Scientist: The starting design is a nanobody against a Flavobacteriaceae hydrolase.

Target: MEKNQVYHDTISNLRDEVLALSEFKLDHTEAALSYFEDRGYKVSELIPFIKDEIYELNVMKGEEHPLIPYASMTGGKMLINSIRLLNHKWIIANFSDGKYWGELLIGYEITEDEQLKFKLIDSFLYPTQ

Starting nanobody: QVQLVESGGGLVQAGGSLRLSCAASGATLLLKYMTWFRQAPGKEREFVAAVNVKTGTTTYLPSVKGRFTISRDNAKNTVYLQMSSLKPEDTAVYYCGGVTASSGGRPDEPAYWGQGTQVTVSS

Predicted starting complex, target first:
């Protein structure tokens, strides 16, 4: 009786929280899903592919990461460690060298000749605490 | 959203050669590996060969290594299996497989399959 009402209230609260946390996610943005589906891509497959492509940039040879405009200040390497696809145009990412960290806003597109392109839009470093 | 179509199967005498083709279409950007599997009557489907789409690195079932060669024509989104020194135990339906990141990216776990092409090796 009262346990059933507590379950319903708990489920309702969790659903509200899930909806709020799902805002600004590609796979919960109807117009962005339609954009990719119209081009023959299933977003559930596209998201892991795009994340893999970005993470592979971490292991490219060279001194500087192609998307991170800051050199490491600790003698290490700045690496992307978290990625969220916001919509069909934008990705937000975290990067760090273990001590200094920041965020990137990355533009992306799949061209008509089926090439995945990334472009840094903006970035910043957090102040150290 | 990826379609795979095999061709080139047929009947061949032991010791002969055969070339299989697999044409990929649709969202082919998503493919990490293109693979060949085979299934003989009464047996489970087994891995034969794979090629990494980005690096070109190849992997083979030990019993076919040195006899089979997997290759890829990047311009045509087509993978080939050149089979030489064929044996009666190579008789099977050969399937083309497509591996994506969503399937874990392992060459033994394709997300997409073709319809298969029959290869029969007579003794």
């Amino acid at each position: 009786m009262e346990k059933n009402q507590v379950y319903h209230d708990t489920i309702s609260n969790l659903r509200d929280e899930v909806l709020a946390l799902s805002e600004f996610k590609l796979d919960h943005t109807e117009a962005a899903l339609s954009y990719f589906e119209d081009r023959g891509y299933k977003v559930s497959e596209l998201i892991p592919f795009i994340k893999d492509e970005i993470y592979e940039l971490n292991v490219m040879k060279g001194e500087e990461h192609p998307l991170i405009p800051y050199a490491s200040m600790t003698g290490g390497k700045m690496l992307i460690n978290s990625i969220r696809l916001l919509n069909h145009k934008w990705i937000i990412a975290n990067f760090s060298d273990g001590k200094y960290w920041g965020e990137l806003l990355i533009g992306y597109e799949i061209t008509e000749d089926e090439q995945l392109k990334f472009k840094l839009i903006d970035s910043f470093l957090y102040p150290t605490q | 959203q990826v379609q795979l179509v095999e061709s080139g199967g047929g009947l061949v005498q032991a010791g002969g050669s055969l070339r299989l083709s697999c044409a990929a279409s649709g969202a082919t950007l998503l493919l990490k590996y293109m693979t060949w599997f085979r299934q003989a009557p009464g047996k489970e489907r087994e891995f034969v060969a794979a090629v990494n789409v980005k690096t070109g690195t190849t992997t083979y079932l030990p019993s076919v290594k040195g006899r089979f060669t997997i290759s890829r024509d990047n311009a045509k989104n087509t993978v080939y299996l050149q089979m030489s020194s064929l044996k009666p135990e190579d008789t099977a339906v050969y399937y083309c497989g497509g591996v994506t990141a969503s399937s874990g990216g392992r060459p033994d776990e394709p997300a997409y399959w073709g319809q298969g092409t029959q290869v029969t090796v007579s003794s």

How does it sit?

Colleague: Numbering each chain sequentially, its CDR1 residues Leu29 and Leu30 rest on a hydrophobic patch around target Tyr41 and Phe49. Its Lys32 and Lys54 pair with acidic side chains, while CDR3 meets target Glu45 and Pro48. Structures and outcomes are computed rather than measured, with each effect coming from a comparison of predicted interfaces.

Scientist: What does the first trial, p.Ala27Tyr/p.Lys54Ser/p.Tyr112His, do?

Colleague: It gives a far poorer predicted binder, with no reliable placement. Ala27 lay against target Tyr41, Lys54 paired with target Glu53 and Glu56, and Tyr112 hydrogen-bonded to target Glu45. Serine cannot form those salt bridges, which may contribute.

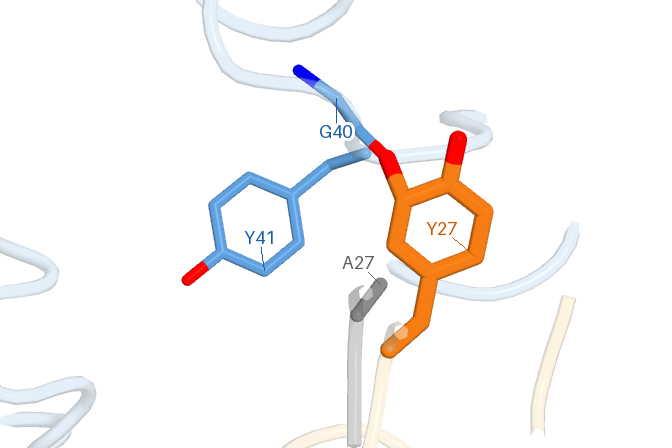
Binder p.Ala27Tyr near target Gly40 and Tyr41, with the old side chain gray, the new orange and target residues blue. These views use one predicted model apiece and draw its polar contacts as dashes; only those that persist from model to model count as bonds in the text.

Scientist: And p.Lys54Arg/p.Ser102Asn?

Colleague: The calculation strongly disfavors it. Arginine keeps the charge that faced target Glu53 and Glu56, and asparagine enlarges a residue touching target Glu45. Without a dependable new pose, the contacts don't explain so large a loss.

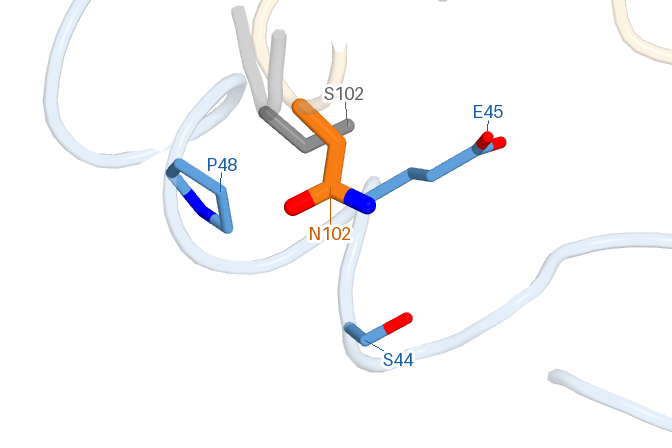
Binder p.Ser102Asn with target Ser44, Glu45 and Pro48.

Scientist: How about p.Thr28Lys/p.Lys32Arg/p.Ala101Trp?

Colleague: This is a much poorer predicted binder, and its position is uncertain. Thr28 only grazed target Glu114, Lys32 paired with target Asp52, and Ala101 sat against target Pro48. Tryptophan may be too bulky there.

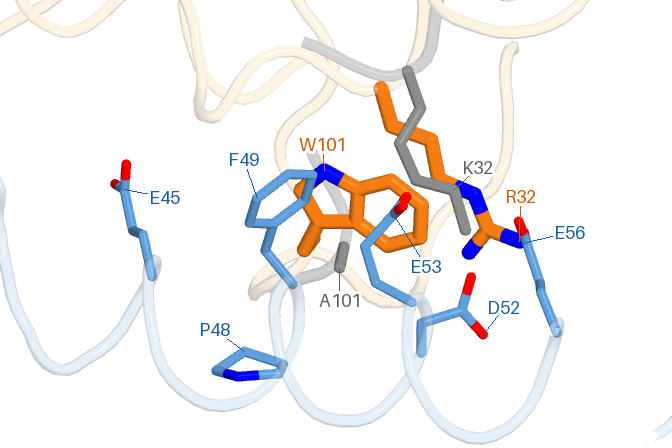
Binder p.Lys32Arg/p.Ala101Trp with target Pro48, Phe49 and Asp52.

Scientist: What happens with p.Thr28Tyr/p.Thr100Tyr/p.Tyr112Arg?

Colleague: It is heavily disfavored by the calculation, which finds no convincing pose. Both threonines made only glancing contact, whereas Tyr112 packed against and hydrogen-bonded to target Glu45. Offering that glutamate a positive charge is not enough in this combination.

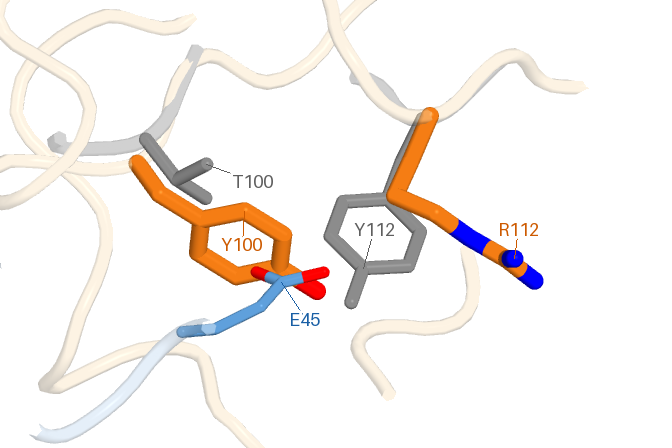
Binder p.Thr100Tyr/p.Tyr112Arg overlaid on the earlier pose, beside target Glu45.

Scientist: And p.Lys54Tyr/p.Ser102Asp/p.Tyr112Asp?

Colleague: A far poorer predicted binder results, lacking a trustworthy pose. It gives up the lysine that paired with target Glu53 and Glu56, and puts two acids where the binder met target Glu45. Charge repulsion is a plausible cause.

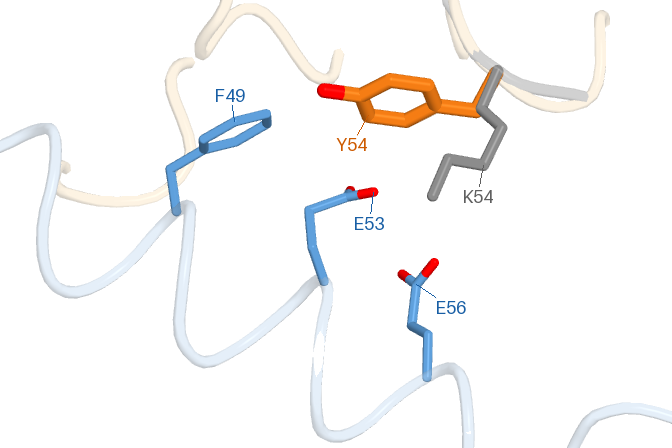
Binder p.Lys54Tyr overlaid on the earlier pose, with target Phe49, Glu53 and Glu56.

Scientist: What about p.Leu29Tyr/p.Leu30Met?

Colleague: The calculation disfavors it by a wide margin. Both leucines nestled against target Tyr41 and Phe49, with Leu29 also reaching target Ile110 and Glu114. The new arrangement is unresolved, but a broad ring at 29 may fit badly.

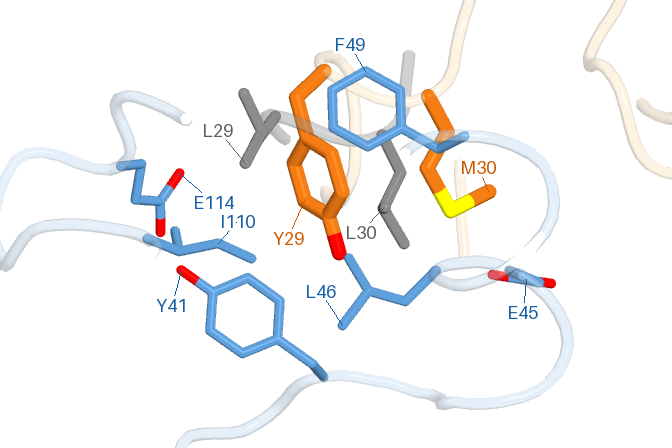
Binder p.Leu29Tyr/p.Leu30Met with target Tyr41, Leu46, Phe49 and Ile110.

Scientist: And p.Leu30Tyr/p.Ser102Ala?

Colleague: That is a better predicted binder and becomes the current lead. Tyr30 keeps contact with target Tyr41 and Leu46, exchanging Phe49 for Glu45. Ala102 touches that glutamate as serine did, and binder Thr100 now packs there too. Fuller packing around it may help, though neither substitution is tested alone.

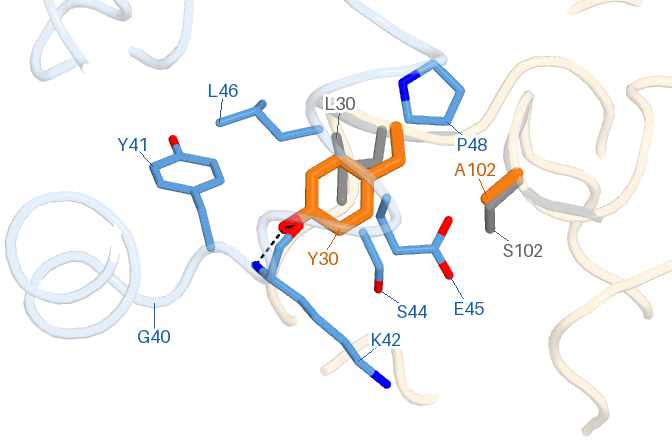
Binder p.Leu30Tyr/p.Ser102Ala with target Tyr41, Glu45, Leu46 and Pro48.

Scientist: From that lead, what does p.Leu29Tyr/p.Tyr30Thr/p.Lys32Thr do?

Colleague: It is strongly disfavored by the calculation and cannot be placed reliably. Two residues touching target Tyr41 change shape, and the charge paired with target Asp52 disappears. Tyrosine at 29 is again a suspect, among several.

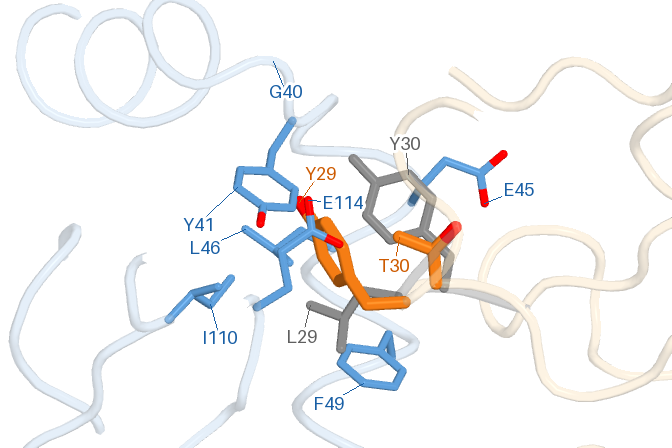
Binder p.Leu29Tyr/p.Tyr30Thr overlaid on the earlier pose, with target Tyr41, Leu46 and Phe49.

Scientist: How does p.Gly26Glu/p.Ala101Gly/p.Tyr112Trp fare?

Colleague: It is a much poorer predicted binder, with no settled pose. Possible costs include an acid near target Glu114, loss of the methyl group against target Pro48, and loss of the tyrosine hydroxyl at target Glu45.

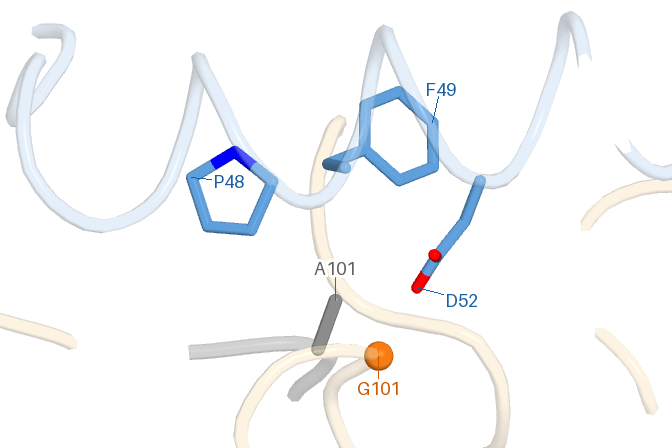
Binder p.Ala101Gly with target Pro48, Phe49 and Asp52.

Scientist: And p.Lys32Tyr/p.Thr100Leu/p.Tyr112Asp?

Colleague: The calculation sharply disfavors this trial, leaving its contacts unknown. Lys32 paired with target Asp52, while Thr100 and Tyr112 both hydrogen-bonded to target Glu45. Aspartate at 112 could repel that glutamate.

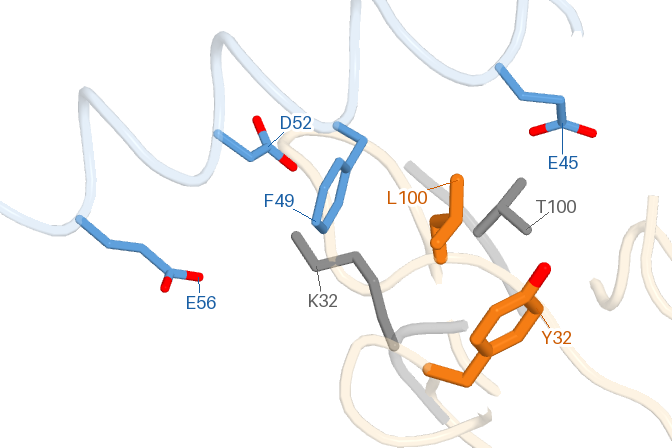
Binder p.Lys32Tyr/p.Thr100Leu overlaid on the earlier pose, with target Glu45 and Asp52.

Scientist: What about p.Thr28Arg/p.Tyr112Phe?

Colleague: It is a poorer predicted binder. Arg28, like threonine, only brushes target Glu114, although binder Leu29 gains packing there. Phe112 still lies against target Glu45 but loses the hydrogen bond, suggesting that the hydroxyl matters, though the pair doesn't isolate it.

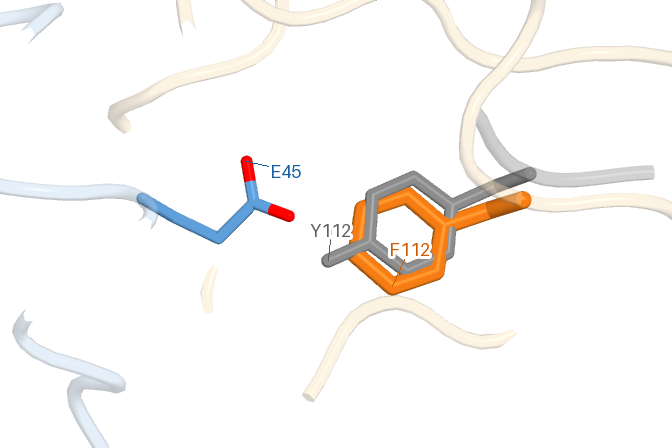
Binder p.Tyr112Phe beside target Glu45.

Scientist: And p.Tyr30His/p.Tyr112Phe?

Colleague: This pair is greatly disfavored by the calculation, and no credible pose emerges. Tyr30 had covered target Tyr41, Glu45 and Leu46. Since the previous variant kept its pose with Phe112, the smaller, more polar histidine probably adds to the damage.

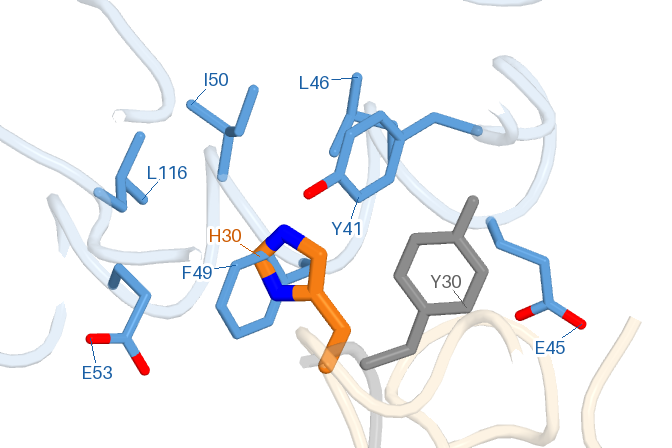
Binder p.Tyr30His overlaid on the earlier pose, with target Tyr41, Glu45, Leu46 and Phe49.

Scientist: What comes of p.Tyr30Arg/p.Thr100Ile/p.Ala101Pro?

Colleague: A far poorer predicted binder, of uncertain placement. Thr100 and Ala101 had met target Glu45 and Pro48. Arginine at 30 brings charge toward target Tyr41 and Leu46, which may be costly to bury, but this trial cannot separate the three.

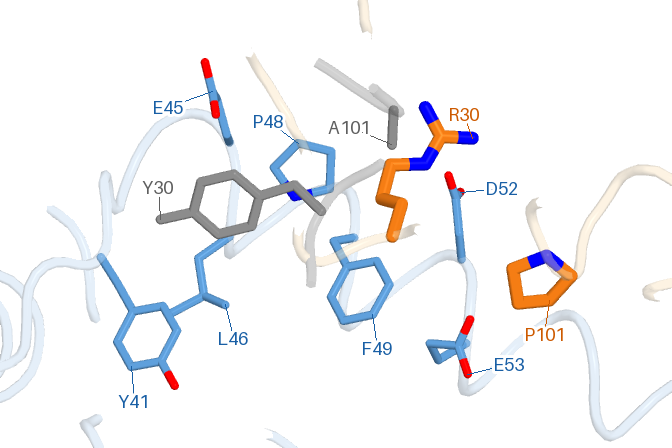
Binder p.Tyr30Arg/p.Ala101Pro with target Tyr41, Leu46, Pro48 and Phe49.

Scientist: And p.Tyr30Val/p.Ala101Pro/p.Ala102Ser?

Colleague: The calculation disfavors it. Val30 retains only target Leu46. Pro101 adds target Phe49 and Ser102 adds target Pro48, but binder Lys32 loses its salt bridge and Thr100 its hold on target Glu45. Valine may be too short to fill the patch.

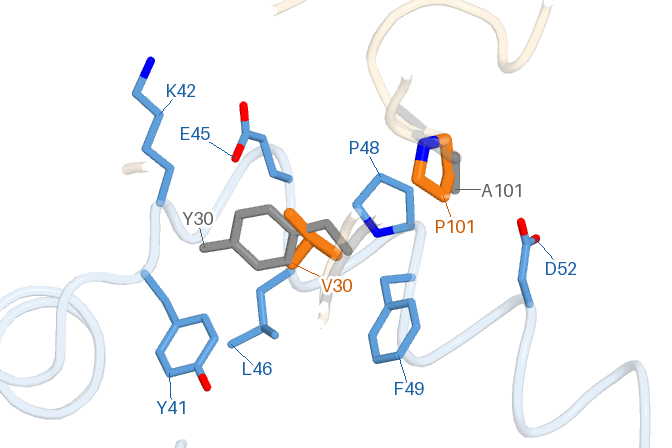
Binder p.Tyr30Val/p.Ala101Pro with target Tyr41, Leu46, Pro48 and Phe49.

Scientist: How about p.Leu29Ile/p.Tyr30Ile/p.Thr100Ile?

Colleague: Favored by the calculation, it becomes the current lead. Ile29 keeps target Tyr41 and Phe49, trades Ile110 for Glu114, Gln115 and Leu116, and forms a backbone hydrogen bond with Glu114. Ile30 leaves target Tyr41 and Leu46 for Phe49, still touching Glu45. Ile100 packs against that glutamate without threonine's hydrogen bond, and binder Gln1 gains a backbone hydrogen bond to target Gly40. Together, the branched hydrophobic side chains may seat the loops more snugly.

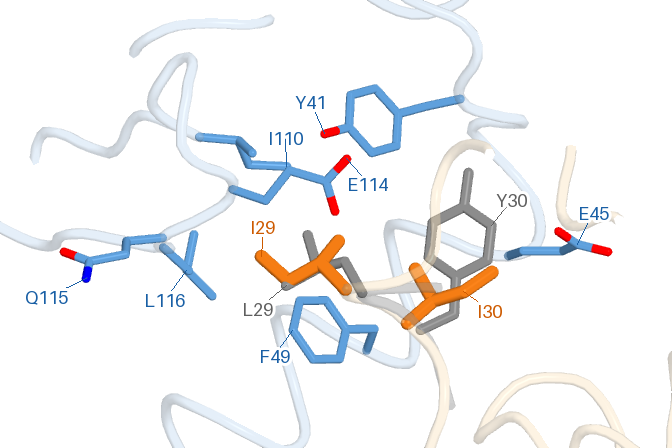
Binder p.Leu29Ile/p.Tyr30Ile with target Tyr41, Glu45, Phe49 and Glu114.

Scientist: From there, what does p.Asn52His/p.Ala101Pro/p.Ser103Asn do?

Colleague: It yields a better predicted binder, now the current lead. Where alanine touched target Pro48, Pro101 also reaches Phe49 and Asp52. Binder Lys32 loses its salt bridge, and Ile29 its contact with target Leu116. Binder positions 52 and 103 make no lasting contact before or after, so proline's rigid ring is the likeliest contributor, though indirect effects remain possible.

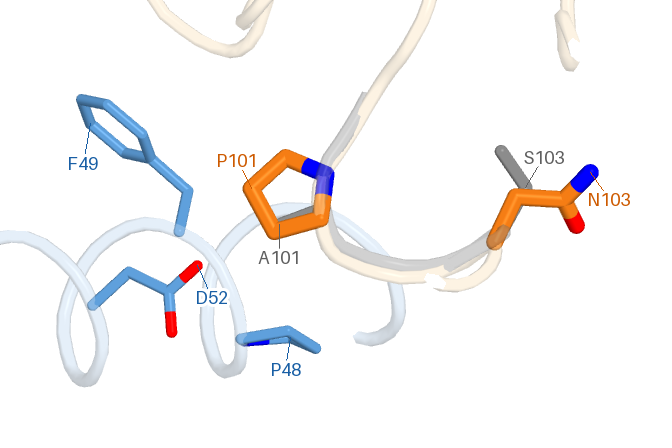
Binder p.Ala101Pro/p.Ser103Asn with target Pro48, Phe49 and Asp52.

Scientist: And p.Ile29Gln/p.Lys32Arg?

Colleague: The calculation strongly disfavors it and offers no reliable pose. Lys32 was only skimming target Asp52, whereas Ile29 lay against target Tyr41, Phe49, Glu114 and Gln115. A polar amide probably suits those aromatic rings less well.

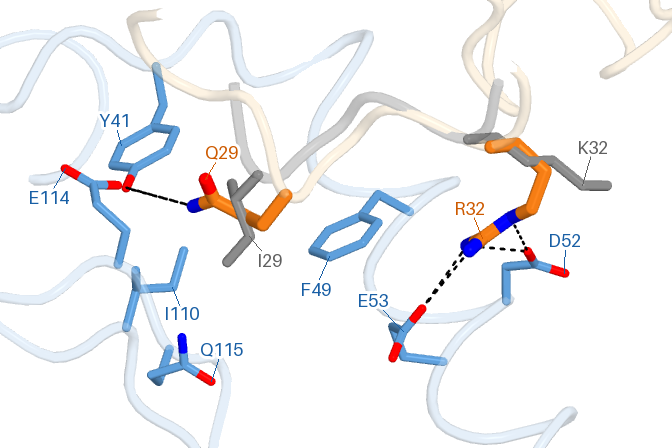
Binder p.Ile29Gln/p.Lys32Arg with target Tyr41, Phe49, Asp52 and Glu114.

Scientist: What about p.Gly26Gln/p.Pro101Ile?

Colleague: It is a much poorer predicted binder, with unresolved contacts. Gly26 grazed target Glu114, and Pro101 fitted against target Pro48, Phe49 and Asp52. Replacing either glycine or proline could reshape a loop.

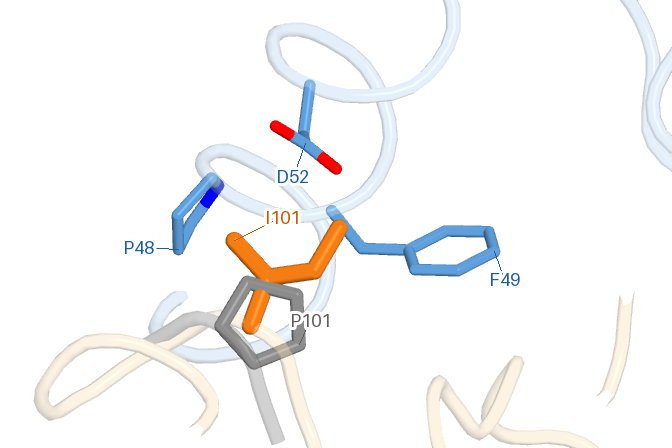
Binder p.Pro101Ile with target Pro48, Phe49 and Asp52.

Scientist: Which design is best overall?

Colleague: The one carrying p.Leu29Ile/p.Leu30Ile/p.Asn52His/p.Thr100Ile/p.Ala101Pro/p.Ser102Ala/p.Ser103Asn. It is a far better predicted binder than the start, with an interface modelled at moderate confidence.

Its sequence: QVQLVESGGGLVQAGGSLRLSCAASGATIILKYMTWFRQAPGKEREFVAAVHVKTGTTTYLPSVKGRFTISRDNAKNTVYLQMSSLKPEDTAVYYCGGVIPANGGRPDEPAYWGQGTQVTVSS

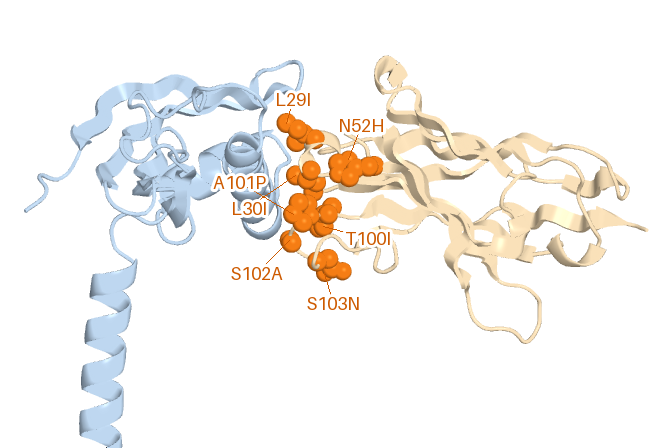
The final complex, with the target pale blue, the binder pale orange and side chains differing from the start as orange spheres.

Scientist: So what does this target want from a binder?

Colleague: The predictions favor branched hydrophobic side chains at binder positions 29 and 30, together covering target Tyr41 and Phe49, although tyrosine also serves at 30. In CDR3, they favor Ile100 and a small Ala102 against target Glu45, with a compact Pro101 over target Pro48 and Phe49. Every lead keeps Tyr112 hydrogen-bonded to target Glu45, and Lys54, which pairs with target Glu53 and Glu56. Binder Lys32's salt bridge appears dispensable, though every variant replacing that lysine is disfavored.

The predictions argue against tyrosine or glutamine at 29, short, charged or strongly polar residues at 30, glycine or bulky residues at 101, and acids facing target Glu45. Because the substitutions always come in groups, each of these preferences remains an inference.